The target was the YolD-like family protein from Staphylococcus cohnii.

Target sequence: MERPILSEDQLNELNDTLVYKMFHDPSLTVSYYKDGYIENVEGIIHKVGDLEECLYIHVEDELRKISLMDIVDIK

Starting nanobody (VHH), numbered sequentially along the chain: QVQLQESGGGLVQAGGSLRLSCAASGYTDSISGTGWYRQAPGKEREFVAAITSRGRTEYADSVKGRFTISRDNAKNTVYLQMNSLKPEDTAVYYCAALKLYGSSSPYWGQGTQVTVSS

All structures, and all gains, losses and ties in binding, were computed estimates rather than measurements.

The first mutant changed binder serine 103 to glycine, in CDR3, and was predicted to hold the target about as tightly as the starting design. Ser103 had only grazed target Met22, Lys47 and Val48, and Gly103 merely brushed Asp50. The serine side chain apparently contributed little, and the starting design remained the current lead.

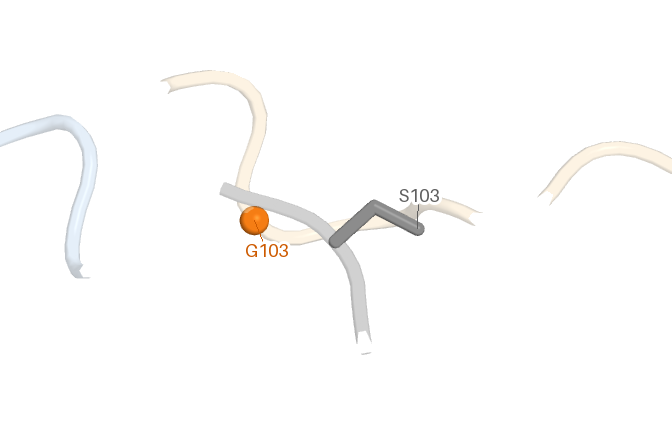
Serine 103 to glycine, with no target residue near enough to draw; close-ups show the old side chain in gray, the new one in orange and target residues in blue. Here and below, any dashes link polar atoms that lie close in one sampled model; a bond that most other predictions lack is treated as absent in the text.

Carrying tyrosine 101 to phenylalanine in CDR3, the binder was expected to attach with similar firmness. Tyr101 had packed against target Val48 and Leu68; Phe101 kept both and added Asp50, while binder Arg54 lost its packing against target Asp16. The hydroxyl thus seemed dispensable in this background as long as the ring remained. The edit was not kept.

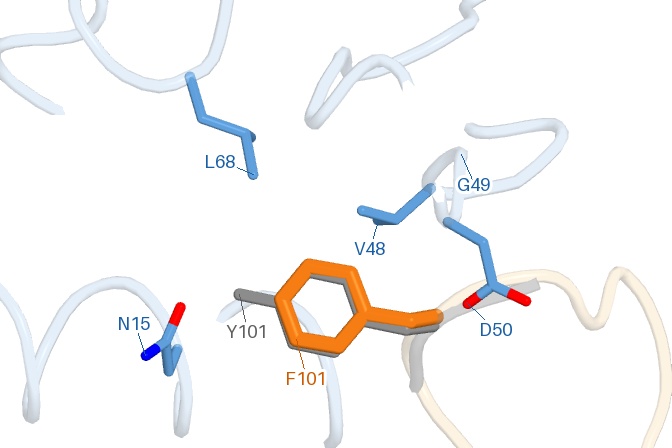
Tyrosine 101 to phenylalanine, with target Asn15, Val48, Gly49, Asp50 and Leu68.

For glycine 102 to isoleucine, also in CDR3, predicted binding held steady. Gly102 had formed a backbone-to-backbone hydrogen bond with Val48, in a target strand, whereas Ile102 only skimmed Asp50. Binder Leu100 also lost contact with target Val19, but binder Ser104 gained a backbone hydrogen bond to target Asp50, which may have compensated. The current lead was unchanged.

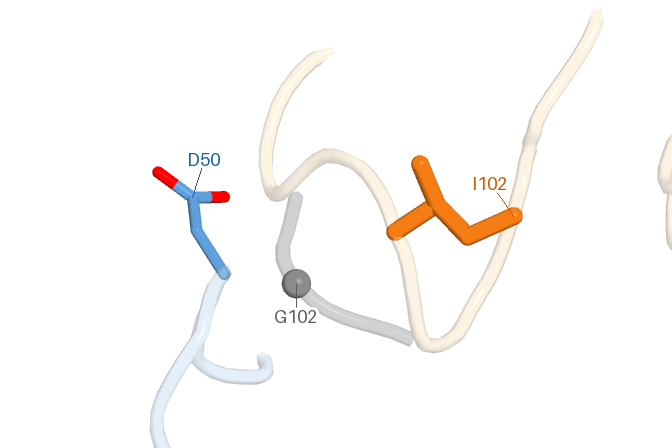
Glycine 102 to isoleucine near target Asp50, with the old binder laid onto the new pose.

Once serine 103 was changed to tyrosine, the modelled interaction was essentially preserved. Like the serine, the much larger ring made only glancing contact with target Met22, Lys47 and Val48. Extra bulk presumably earned nothing because it found no surface to settle against, and Ser103 was retained.

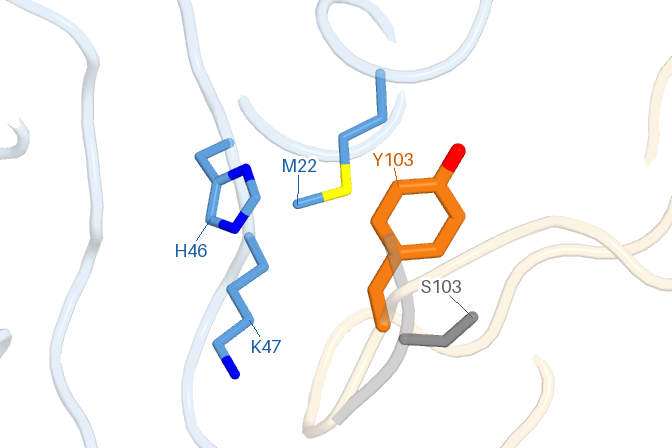
Serine 103 to tyrosine, with target Met22, His46 and Lys47.

The model suggested that glycine 33 to threonine, in CDR1, severely hindered recognition of the target. Gly33 had lain just within reach of Val19 and Phe23 on a target helix. The mutant could not be placed reliably, so its contacts were unknown. A branched side chain may have crowded the helix or disturbed a loop shape that depended on glycine. The edit was discarded.

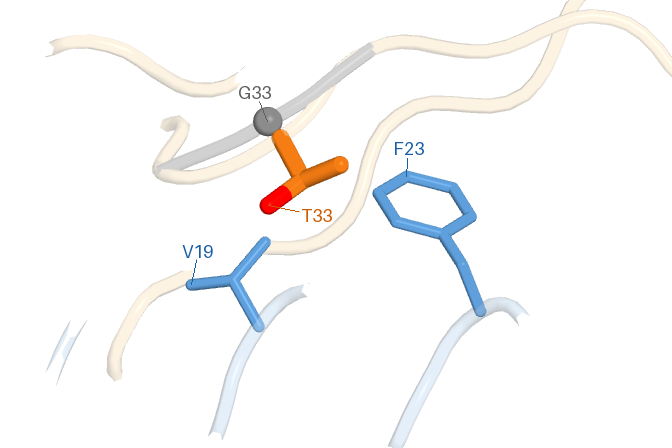
Threonine in place of glycine 33, laid onto the earlier design's pose beside target Val19 and Phe23.

With leucine 98 changed to aspartate in CDR3, the target was predicted to be held far more weakly. Leu98 had nestled against target Val19, Met22 and Phe23, a hydrophobic patch on the helix, and no dependable binding arrangement emerged for the mutant. The likely cause was the loss of that packing, together with the cost of drawing a charged group out of water onto a nonpolar surface. Leu98 stayed.

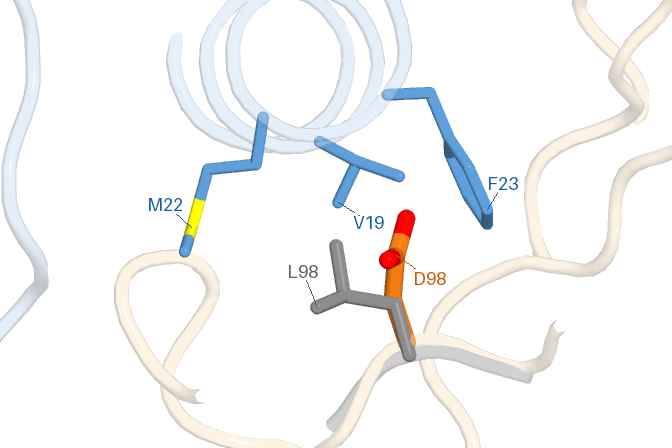
Aspartate in place of leucine 98, laid onto the earlier design's pose beside target Val19, Met22 and Phe23.

Bearing proline 106 to phenylalanine in CDR3, the binder was expected to attach more firmly. Pro106 had made no consistent contact, whereas Phe106 packed against target Met22 and Phe23, whose sulfur-containing and aromatic side chains are good partners for a ring. Binder Ser104 also gained a hydrogen bond to the target Val48 backbone, while binder Leu100 drew away from Asn15, Leu18 and Val19. Wider coverage of the hydrophobic patch probably outweighed those losses, and this mutant became the current lead.

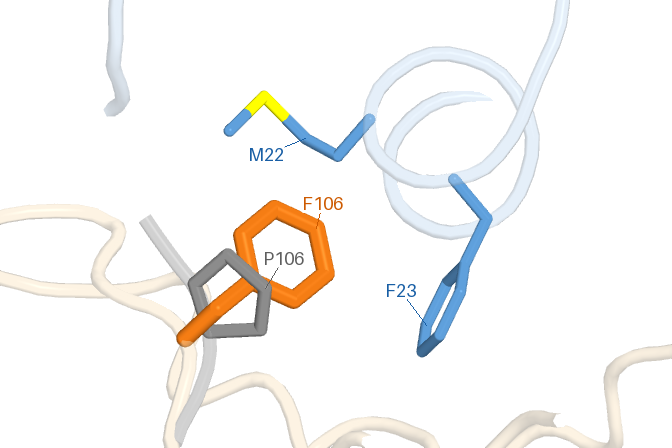
Proline 106 to phenylalanine, with target Met22 and Phe23.

In the case of glutamate 58 to tyrosine, in CDR2, computed binding improved. Glu58 had rested against target Tyr20; Tyr58 kept that contact and added a hydrogen bond to the backbone of target Asp16, although binder Arg56 lost its hydrogen bond to Thr17. Tyrosine plausibly suited the site by offering both a ring and a hydroxyl donor, and removing a negative charge near the acidic part of the helix may also have helped. This mutant, carrying Tyr58 and Phe106, became the current lead.

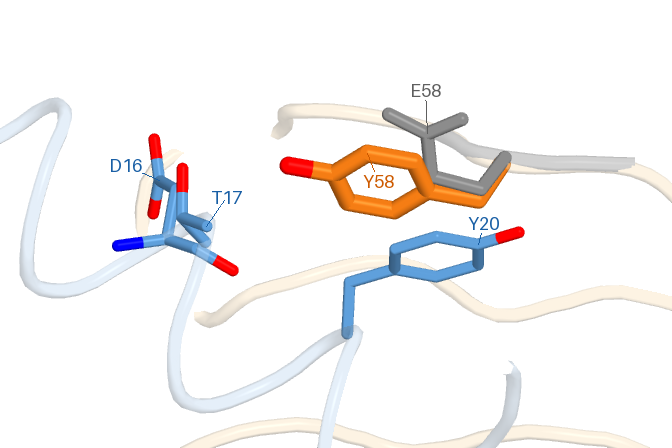
Glutamate 58 to tyrosine, with target Asp16, Thr17 and Tyr20.

After leucine 100 was changed to isoleucine in CDR3, the predicted interaction was undermined. In the current lead, Leu100 lay against target Val48 and was again touching Leu18. Ile100 kept both and added Val19 and Met22, but the backbone hydrogen bond between binder Gly102 and target Val48 disappeared. Branching nearer the backbone may have shifted the loop at a cost that the extra packing could not repay. The edit was dropped.

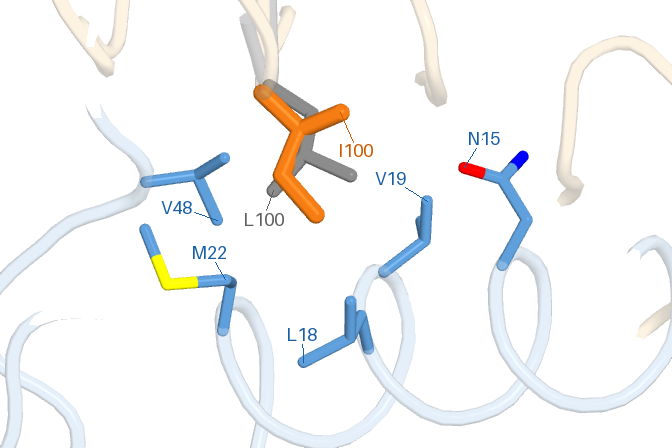
Leucine 100 to isoleucine, with target Asn15, Leu18, Val19, Met22 and Val48.

Modelling indicated that serine 103 to glycine, now made in the current lead, had little effect on recognition. Ser103 had no stable contact here, while Gly103 formed a backbone-to-backbone hydrogen bond with target Gly49. Binder Ser104 packed against target Val48 and took over the backbone pairing from Gly102, and binder Tyr101 moved from Val48 to Leu68. The salt bridge from binder Arg54 to target Asp16 was lost. The loop appeared to have traded one set of contacts for a comparable one, and the edit was not adopted.

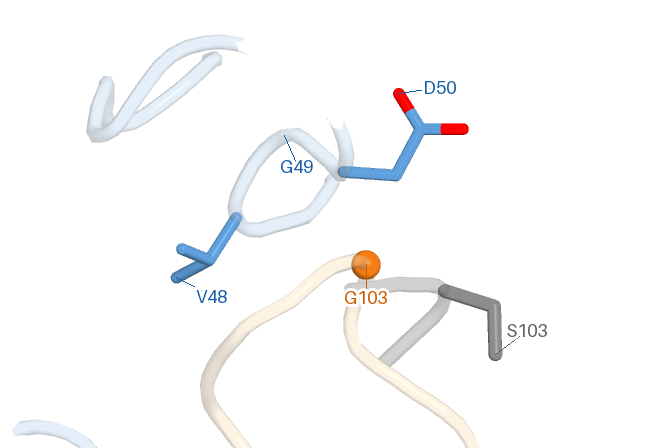
Serine 103 to glycine, with target Val48, Gly49 and Asp50.

With threonine 34 changed to arginine in CDR1, the target was expected to be held about equally tightly. Both residues made only marginal contact with target Phe23. The long, positively charged side chain found no partner on the target, and the current lead stood.

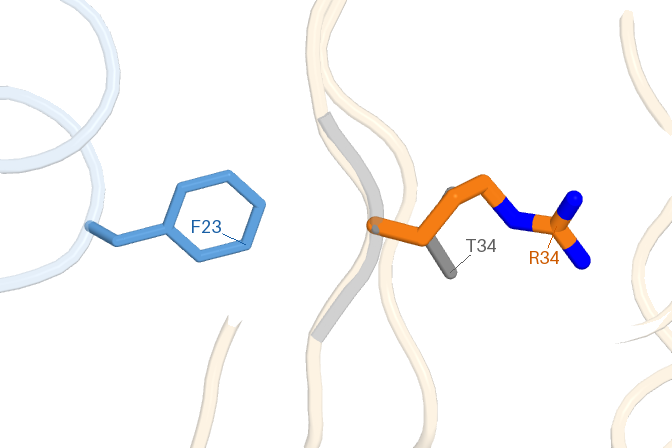
Threonine 34 to arginine, with target Phe23.

Carrying leucine 98 to valine, the binder was predicted to attach less firmly. The shorter side chain still met target Met22 and Phe23 but no longer reached Val19. Binder Leu100 picked up Val19 instead, and binder Gly102 lost its backbone bond to target Val48. Taken with the aspartate mutant, this suggested that position 98 needed leucine's reach as well as its nonpolar character. Leu98 was kept.

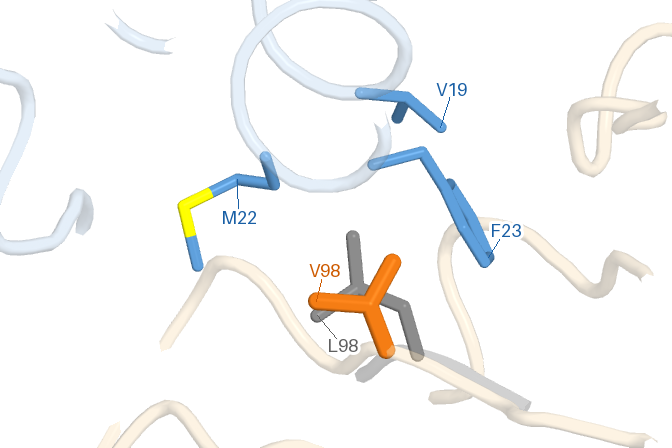
Leucine 98 to valine, with target Val19, Met22 and Phe23.

For leucine 100 to phenylalanine, modelled binding deteriorated. The ring preserved the contacts with target Leu18 and Val48 and added Val19, and binder Tyr101 gained packing against Glu53. However, binder Tyr101 lost its hydrogen bond to target Asn15, binder Gly102 its backbone bond to Val48, and binder Phe47 its contact with Tyr20. As with isoleucine, a differently shaped hydrophobic residue seemed to gain local contact at its neighbors' expense. The mutant was set aside.

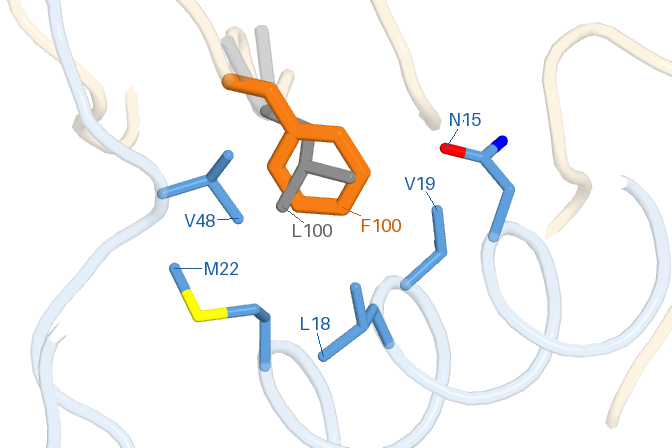
Leucine 100 to phenylalanine, with target Asn15, Leu18, Val19, Met22 and Val48.

Once tyrosine 101 was changed to asparagine, the computed interaction was weakened. In the current lead, Tyr101 packed against target Asn15 and Val48 and hydrogen-bonded to Asn15; Asn101 only brushed Val48, Gly49 and Asp50. Binder Leu100 gained target Val19, and the Gly102 backbone bond to Val48 was again lost. Since phenylalanine had been tolerated, albeit in the starting design, the missing ring probably mattered more than the missing hydroxyl. Tyr101 was retained.

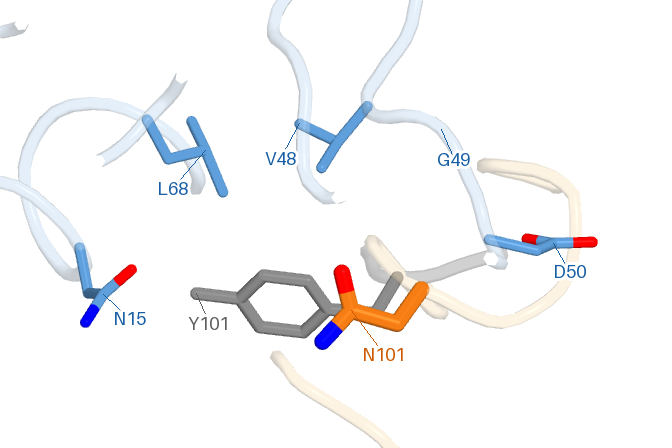
Tyrosine 101 to asparagine, with target Asn15, Val48, Gly49, Asp50 and Leu68.

The model suggested that threonine 34 to aspartate left recognition largely unaffected. Asp34, like threonine, stayed at the fringe of target Phe23. Tolerance of either charge implied that this side chain played little part in the interface, and the current lead did not change.

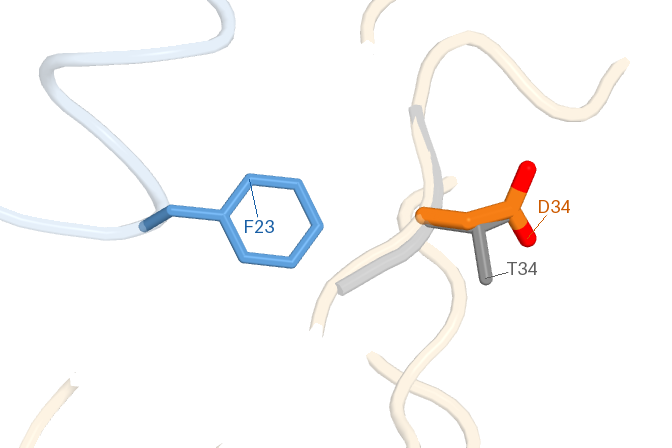
Threonine 34 to aspartate, with target Phe23.

With tyrosine 58 changed to proline, the target was predicted to be held more weakly. Pro58 still touched target Tyr20 but could not donate the hydrogen bond to the Asp16 backbone. Nearby contacts rearranged: binder Arg54 switched its salt bridge from target Asp16 to Asp9, binder Arg56 stopped packing against Asp16, and binder Ser53 gained a backbone hydrogen bond to it. Binder Thr52 replaced Phe47 against target Tyr20. Both the lost bond and proline's backbone constraint may have contributed, and the edit was not kept.

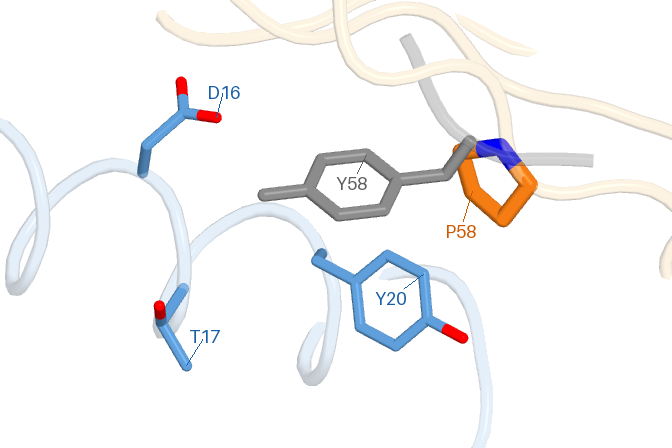
Tyrosine 58 to proline, with target Asp16, Thr17 and Tyr20.

The best design combined proline 106 to phenylalanine with glutamate 58 to tyrosine. It was predicted to bind far better than the starting nanobody, and its interface was modelled with confidence.

Final sequence: QVQLQESGGGLVQAGGSLRLSCAASGYTDSISGTGWYRQAPGKEREFVAAITSRGRTYYADSVKGRFTISRDNAKNTVYLQMNSLKPEDTAVYYCAALKLYGSSSFYWGQGTQVTVSS

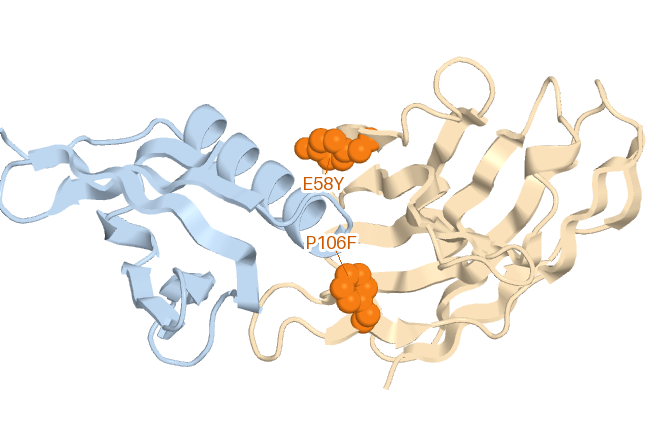
The final complex, with the target in pale blue, the binder in pale orange and the changed side chains, Tyr58 and Phe106, as orange spheres.

Overall, the predictions favored a binder that covered the target's hydrophobic Val19, Met22 and Phe23 patch with leucine at position 98 and an aromatic ring at 106. Binder Tyr37, Phe47 and Ala50 also enclosed Phe23, while binder Thr52, Arg54 and Arg56 supplied polar partners for target Asp16 and Glu13, although none of these binder positions was varied. At position 58, tyrosine was preferred, linking target Tyr20 to the Asp16 backbone.

Around target Val48, the predictions favored leucine at binder position 100, an aromatic residue at 101 and backbone hydrogen bonding from CDR3. Mutants that lost the Gly102 bond held level only when another backbone bond appeared nearby. Binder positions 34 and 103 accepted very different side chains without benefit. The changes to avoid were threonine in place of Gly33, a charged or shorter residue at 98, isoleucine or phenylalanine at 100, a small polar residue at 101 and proline at 58.